Varying the loops of an antibody against a UrcA family protein

The starting design was an antibody Fv modelled against a mostly helical surface of a UrcA family protein from Pseudoalteromonas. All three light-chain CDR loops met the target, along with the second and third heavy-chain loops. The structures and outcomes here all came from computer prediction, with nothing measured in an assay.

The target, possibly one domain of the protein: MKKMIILIASVISIGYYLNAKASQSSFKKETEVKTFSDIYYKIETSSVSIDEIIIGATEFALTMCADRSYQEALGNTVQSCNHHFKMTKDRCASYLIKNSQRFYKDKTKVTLLTERFINCVS

The starting design: VH: QVQLVQSGAEVKKPGASVKVSCKASGYTFTKYAINWMRQAPGQGLEWMGWILPIDDLPTYADKFQGRVTFTLDTSISTAYMELSRLRSDDTAVYYCARGSKPDFPGRAPLDIWGQGTLVTVSS VL: DVVMTQSPLSLPVTLGQPASISCRSSQSLQGKFFRPVPHWYLQKPGQSPQLLIYLVSKRFSGVPDRFSGSGSGTDFTLKISRVEAEDVGVYYCMQTGEIRSTFGQGTKLEIK

Antibody residues carry H: for heavy or L: for light, and target residues have no prefix. Numbering runs sequentially along each chain. Every round mutated the parent, meaning the best design so far.

Round 1 tried L:F34N in CDR-L1, where the phenylalanine sat among Ala61, Met64, Cys65, Cys81, Ile118, Val121 and Ser122. Predicted affinity fell. The variant could not be placed reliably on the target, probably because a small, polar amide was a poor substitute for a ring in such hydrophobic surroundings.

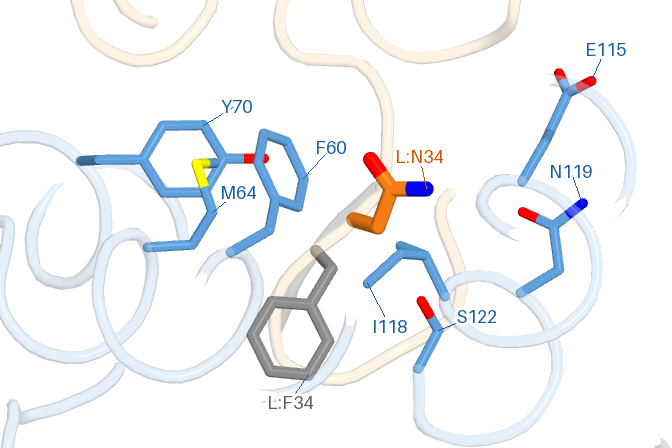
L:F34N overlaid on the parent's pose, with the old side chain gray, the new one orange, and target residues including Met64 and Ile118 blue. Here and below, any dashes link polar atoms that lie close in one sampled model; the text follows the consensus of the predictions, so the two can differ.

Round 2 paired L:K58Y in CDR-L2 with L:R100H in CDR-L3. The lysine had touched Ser69, while the arginine had no consistent partner. The pair was computed to be unfavorable. No trustworthy binding arrangement emerged, and neither mutation could be singled out as the cause.

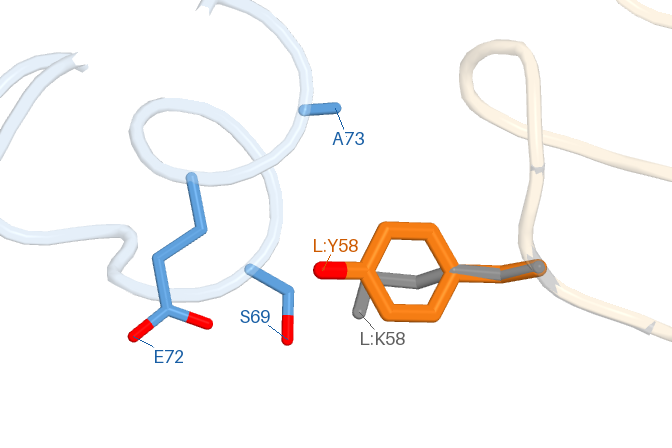
L:K58Y overlaid on the parent's pose, with Ser69, Glu72 and Ala73.

Round 3 combined H:D55F and H:R107F. In CDR-H2, the aspartate lay against Tyr40 and made a backbone hydrogen bond to Lys107; in CDR-H3, the arginine touched Met64 and Tyr70, hydrogen bonding to the latter. Predicted affinity rose sharply, and this variant became the parent. H:Phe55 kept the old contacts and added Ser37, while H:Phe107 gave up the hydrogen bond and rested against Phe60, Met64 and Tyr70. Nearby, H:Phe104 switched from Met64 to Phe36. Rings likely suited these aromatic patches better than charges did, though each mutation's share was unknown.

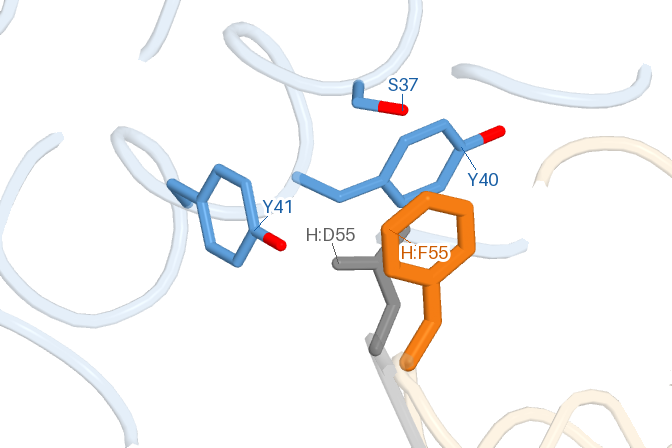
H:D55F with Ser37, Tyr40 and Tyr41.

In round 4, H:K101E reversed the charge of a CDR-H3 lysine that formed a salt bridge with Asp67. The result was a predicted loss. The glutamate found no lasting contact, and replacing an attraction with possible repulsion between two acids was the likely cost.

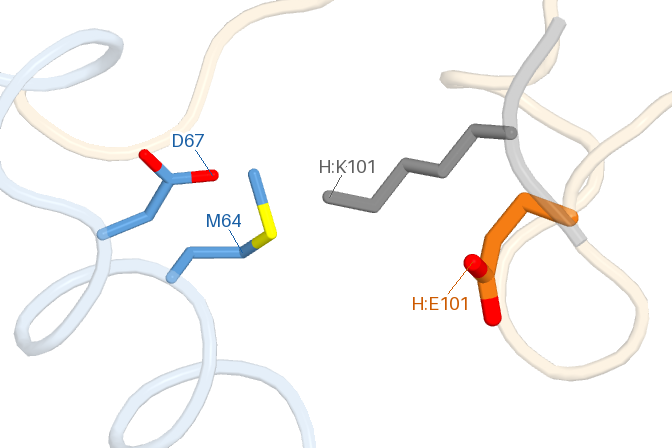
H:K101E with Met64 and Asp67.

Round 5 made L:R35G in CDR-L1, where the arginine leaned on Leu74 and its backbone hydrogen bonded to Tyr70. This brought a large predicted gain and was carried forward. Glycine kept the hydrogen bond but no longer touched Leu74. Elsewhere, L:Phe34 gained a backbone hydrogen bond to Ser122, L:Leu55 reached Ala73 and L:Glu98 reached Ile118, although H:Phe104 left Phe36. Shedding a long side chain may have let the light chain settle closer.

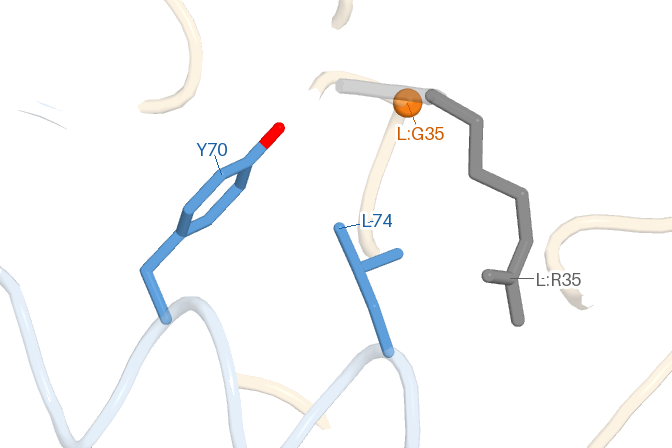
L:R35G with Tyr70 and Leu74.

Round 6 tested H:L57Y, at a CDR-H2 leucine resting on Tyr40. Predicted affinity hardly moved, so the parent stayed. The tyrosine met Thr108 and Thr111 instead, apparently an even trade.

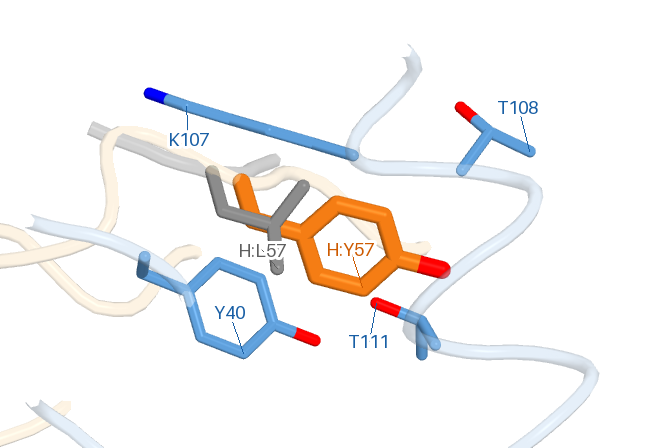
H:L57Y with Tyr40, Lys107, Thr108 and Thr111.

In the same loop, round 7 applied H:I54F to an isoleucine touching Tyr41. The mutation was computed to be neutral and was not kept. The larger ring still contacted only Tyr41, suggesting that extra bulk had little to offer there.

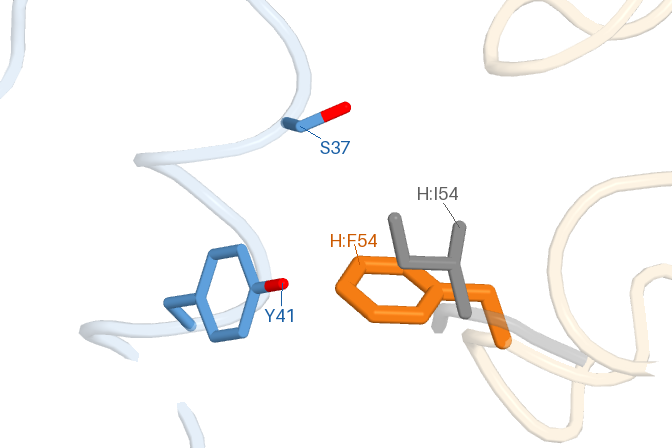
H:I54F with Ser37 and Tyr41.

Round 8 introduced L:F33L in CDR-L1. The phenylalanine lay against Asn76, Ser80, Cys81 and His84, with backbone hydrogen bonds to Gln71 and Ser122. Predicted affinity fell. Leucine kept both bonds and touched Cys81, His84 and Ser122, but lost Asn76 and Ser80. H:Leu57 also left Tyr40, and L:Glu98 left Phe60. Leucine's particular shape may have altered how the antibody sat.

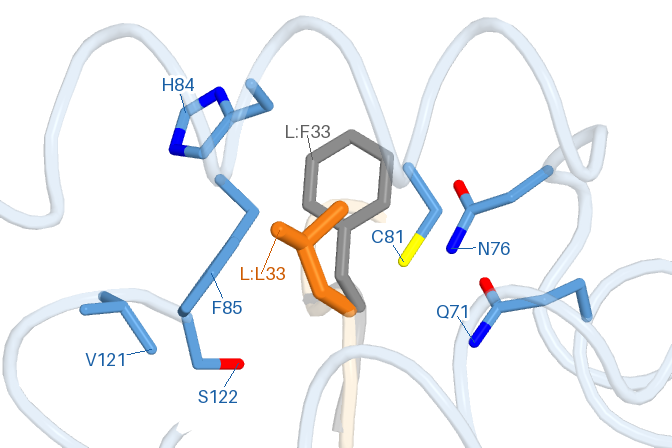
L:F33L with Gln71, Asn76, Cys81, His84 and Ser122.

Round 9 returned to the leucine on Tyr40 with H:L57T. There was no clear predicted gain or loss, and the leucine stayed. Threonine only grazed Lys107 and Thr108, so this position's contact with Tyr40 seemed dispensable.

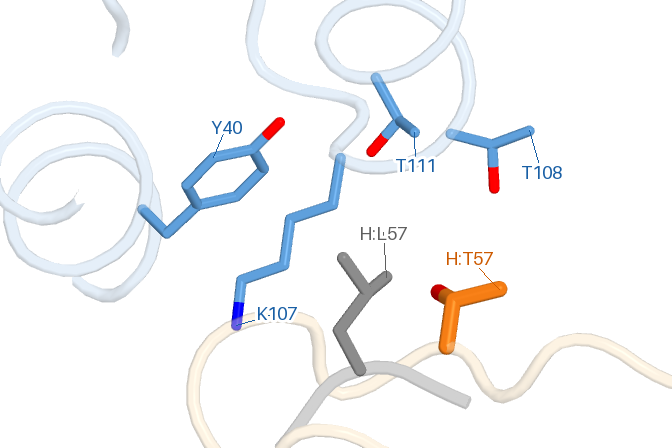
H:L57T with Tyr40, Lys107, Thr108 and Thr111.

Round 10 joined H:F55W with L:F34I. The heavy-chain ring touched Phe36, Ser37 and Tyr40, and the light-chain ring occupied the hydrophobic patch around Met64 and Ile118. Together the mutations were computed to be unfavorable. Tryptophan preserved its position's contacts, whereas isoleucine kept a backbone bond to Ser122 but packed against only Ala61, Met64 and Ile118. Neighboring L:Phe33 lost its own bond to Ser122. An underfilled patch was a plausible cause, though neither mutation was tested alone.

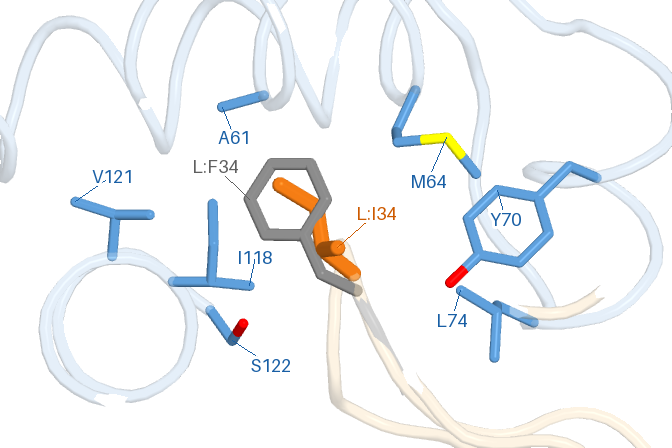
L:F34I with Ala61, Met64, Ile118, Val121 and Ser122.

Round 11 made L:E98F in CDR-L3, where the glutamate touched Phe60, Glu115 and Ile118. Predicted affinity rose, giving a new parent. The ring contacted Phe36, Phe60, Thr114 and Glu115, while H:Phe55 added Tyr41 and H:Phe104 added Phe36 and Thr111. The benefit probably came from aromatic packing, perhaps helped by removing a negative charge beside Glu115.

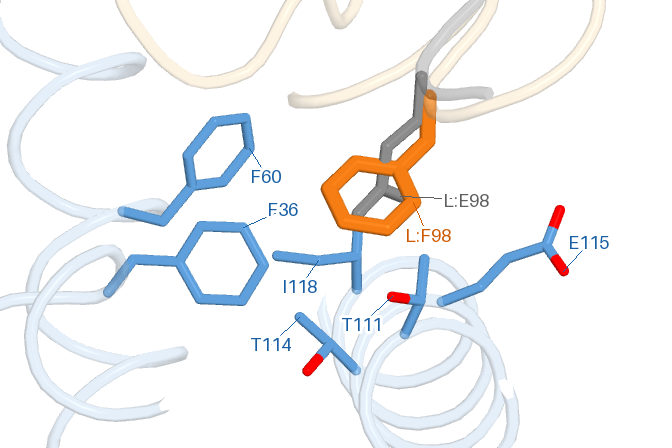
L:E98F with Phe36, Phe60, Thr114 and Glu115.

In round 12, L:K58M replaced the lysine lying against Ser69. Predicted affinity held about level, and the parent was retained. Methionine just brushed Ser69. The contact of L:Leu55 with Ala73 disappeared, as did a salt bridge that L:Arg100 had by then formed with Glu115, suggesting that neither was essential.

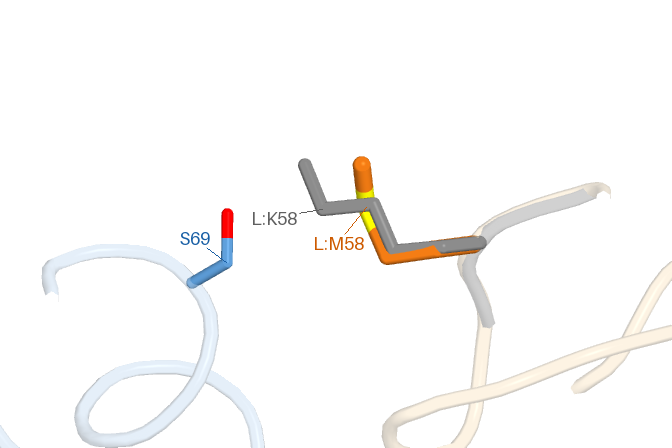
L:K58M with Ser69.

Round 13 combined H:I54V, at the isoleucine on Tyr41, with H:F107Y, at the ring on Phe60, Met64 and Tyr70. The pair made little computed difference and was set aside. Valine scarcely reached Tyr41, while tyrosine kept all three partners, so there appeared to be room for its hydroxyl.

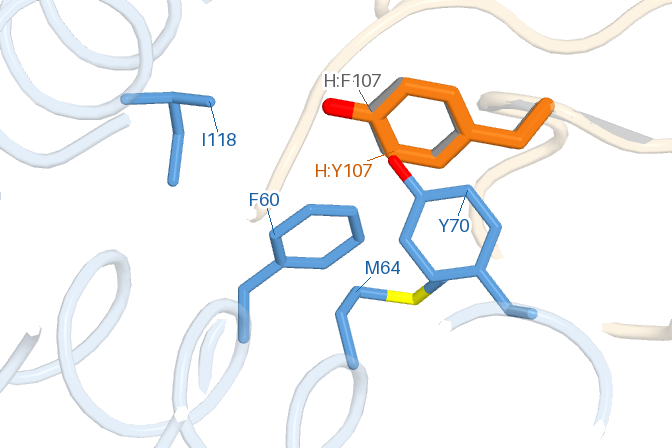
H:F107Y with Phe60, Met64, Tyr70 and Ile118.

Round 14 tried L:F98H on the ring contacting Phe36, Phe60, Thr114 and Glu115. A predicted loss followed. Histidine missed Phe36, and the heavy-chain contacts gained in round 11 vanished, although H:Pro105 picked up Phe36 and Phe60. A smaller, more polar ring likely supported this aromatic cluster less well.

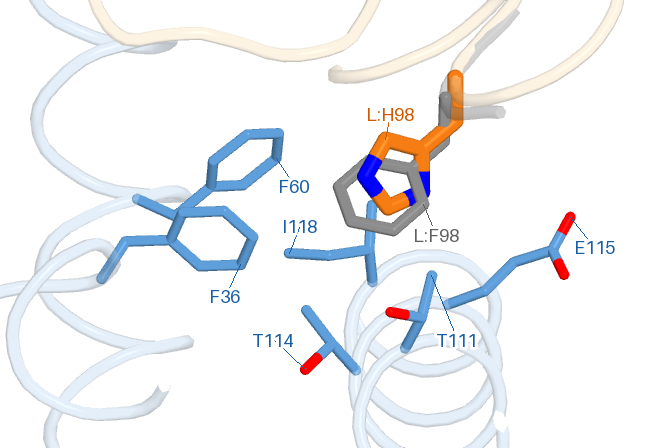
L:F98H with Phe36, Phe60, Thr114 and Glu115.

Round 15 tested L:L29F, at a CDR-L1 leucine that only skimmed Leu74. With predicted affinity essentially unchanged, the parent stood. Phenylalanine made the same glancing contact, presumably because the position lay at the edge of the interface.

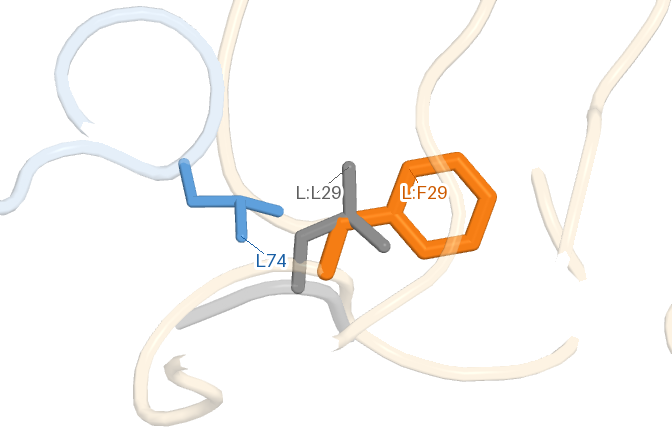
L:L29F with Leu74.

In round 16, L:F33I replaced the ring against Asn76, Ser80, Cys81 and His84. It was computed to be about neutral and was not adopted. Isoleucine touched Cys81, His84, Phe85 and Val121, keeping the backbone bond to Gln71 but not to Ser122. Like leucine, it lost Asn76 and Ser80, but its different branching may have let it compensate through Phe85 and Val121.

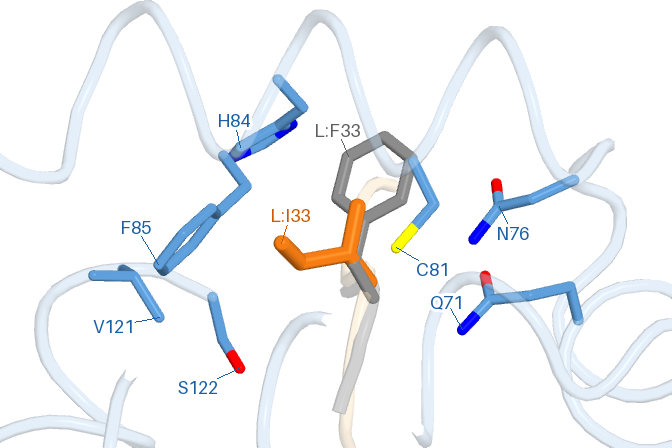
L:F33I with Gln71, Cys81, His84, Phe85 and Val121.

The best design overall was the round 11 variant, carrying H:D55F, H:R107F, L:R35G and L:E98F. Its interface was modelled with confidence, and its predicted affinity was far above that of the start.

Its sequence: VH: QVQLVQSGAEVKKPGASVKVSCKASGYTFTKYAINWMRQAPGQGLEWMGWILPIFDLPTYADKFQGRVTFTLDTSISTAYMELSRLRSDDTAVYYCARGSKPDFPGFAPLDIWGQGTLVTVSS VL: DVVMTQSPLSLPVTLGQPASISCRSSQSLQGKFFGPVPHWYLQKPGQSPQLLIYLVSKRFSGVPDRFSGSGSGTDFTLKISRVEAEDVGVYYCMQTGFIRSTFGQGTKLEIK

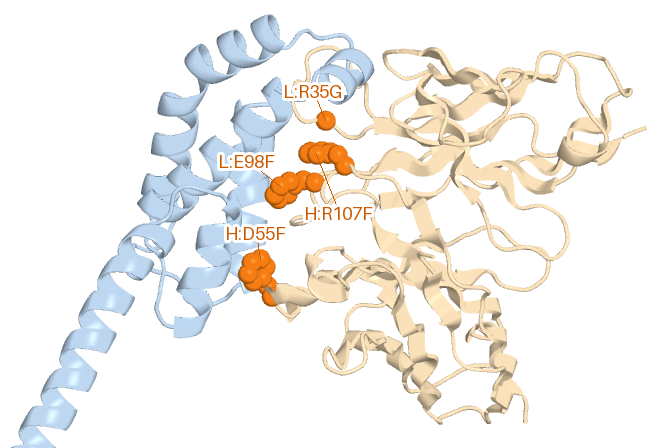
The whole final complex, with the target pale blue, the antibody pale orange, and side chains that differ from the start as orange spheres.

Against this target, the predictions favored hydrophobic rings at the heart of the interface. L:Phe34 filled the patch around Met64 and Ile118, and L:Phe98 met Phe36 and Phe60. H:Phe55 beside Tyr40 and H:Phe107 beside Phe60 and Tyr70 were favored as a pair. Around that core, the predictions preferred tiny L:Gly35 to arginine and a positive H:Lys101 opposite Asp67. Phenylalanine or isoleucine served at L:33, while H:54, H:57 and L:29 tolerated the substitutions tried.

The choices to avoid, by the same predictions, were asparagine at L:34 (and possibly other small side chains), glutamate or histidine at L:98, leucine at L:33, an acid at H:101, and L:K58Y together with L:R100H.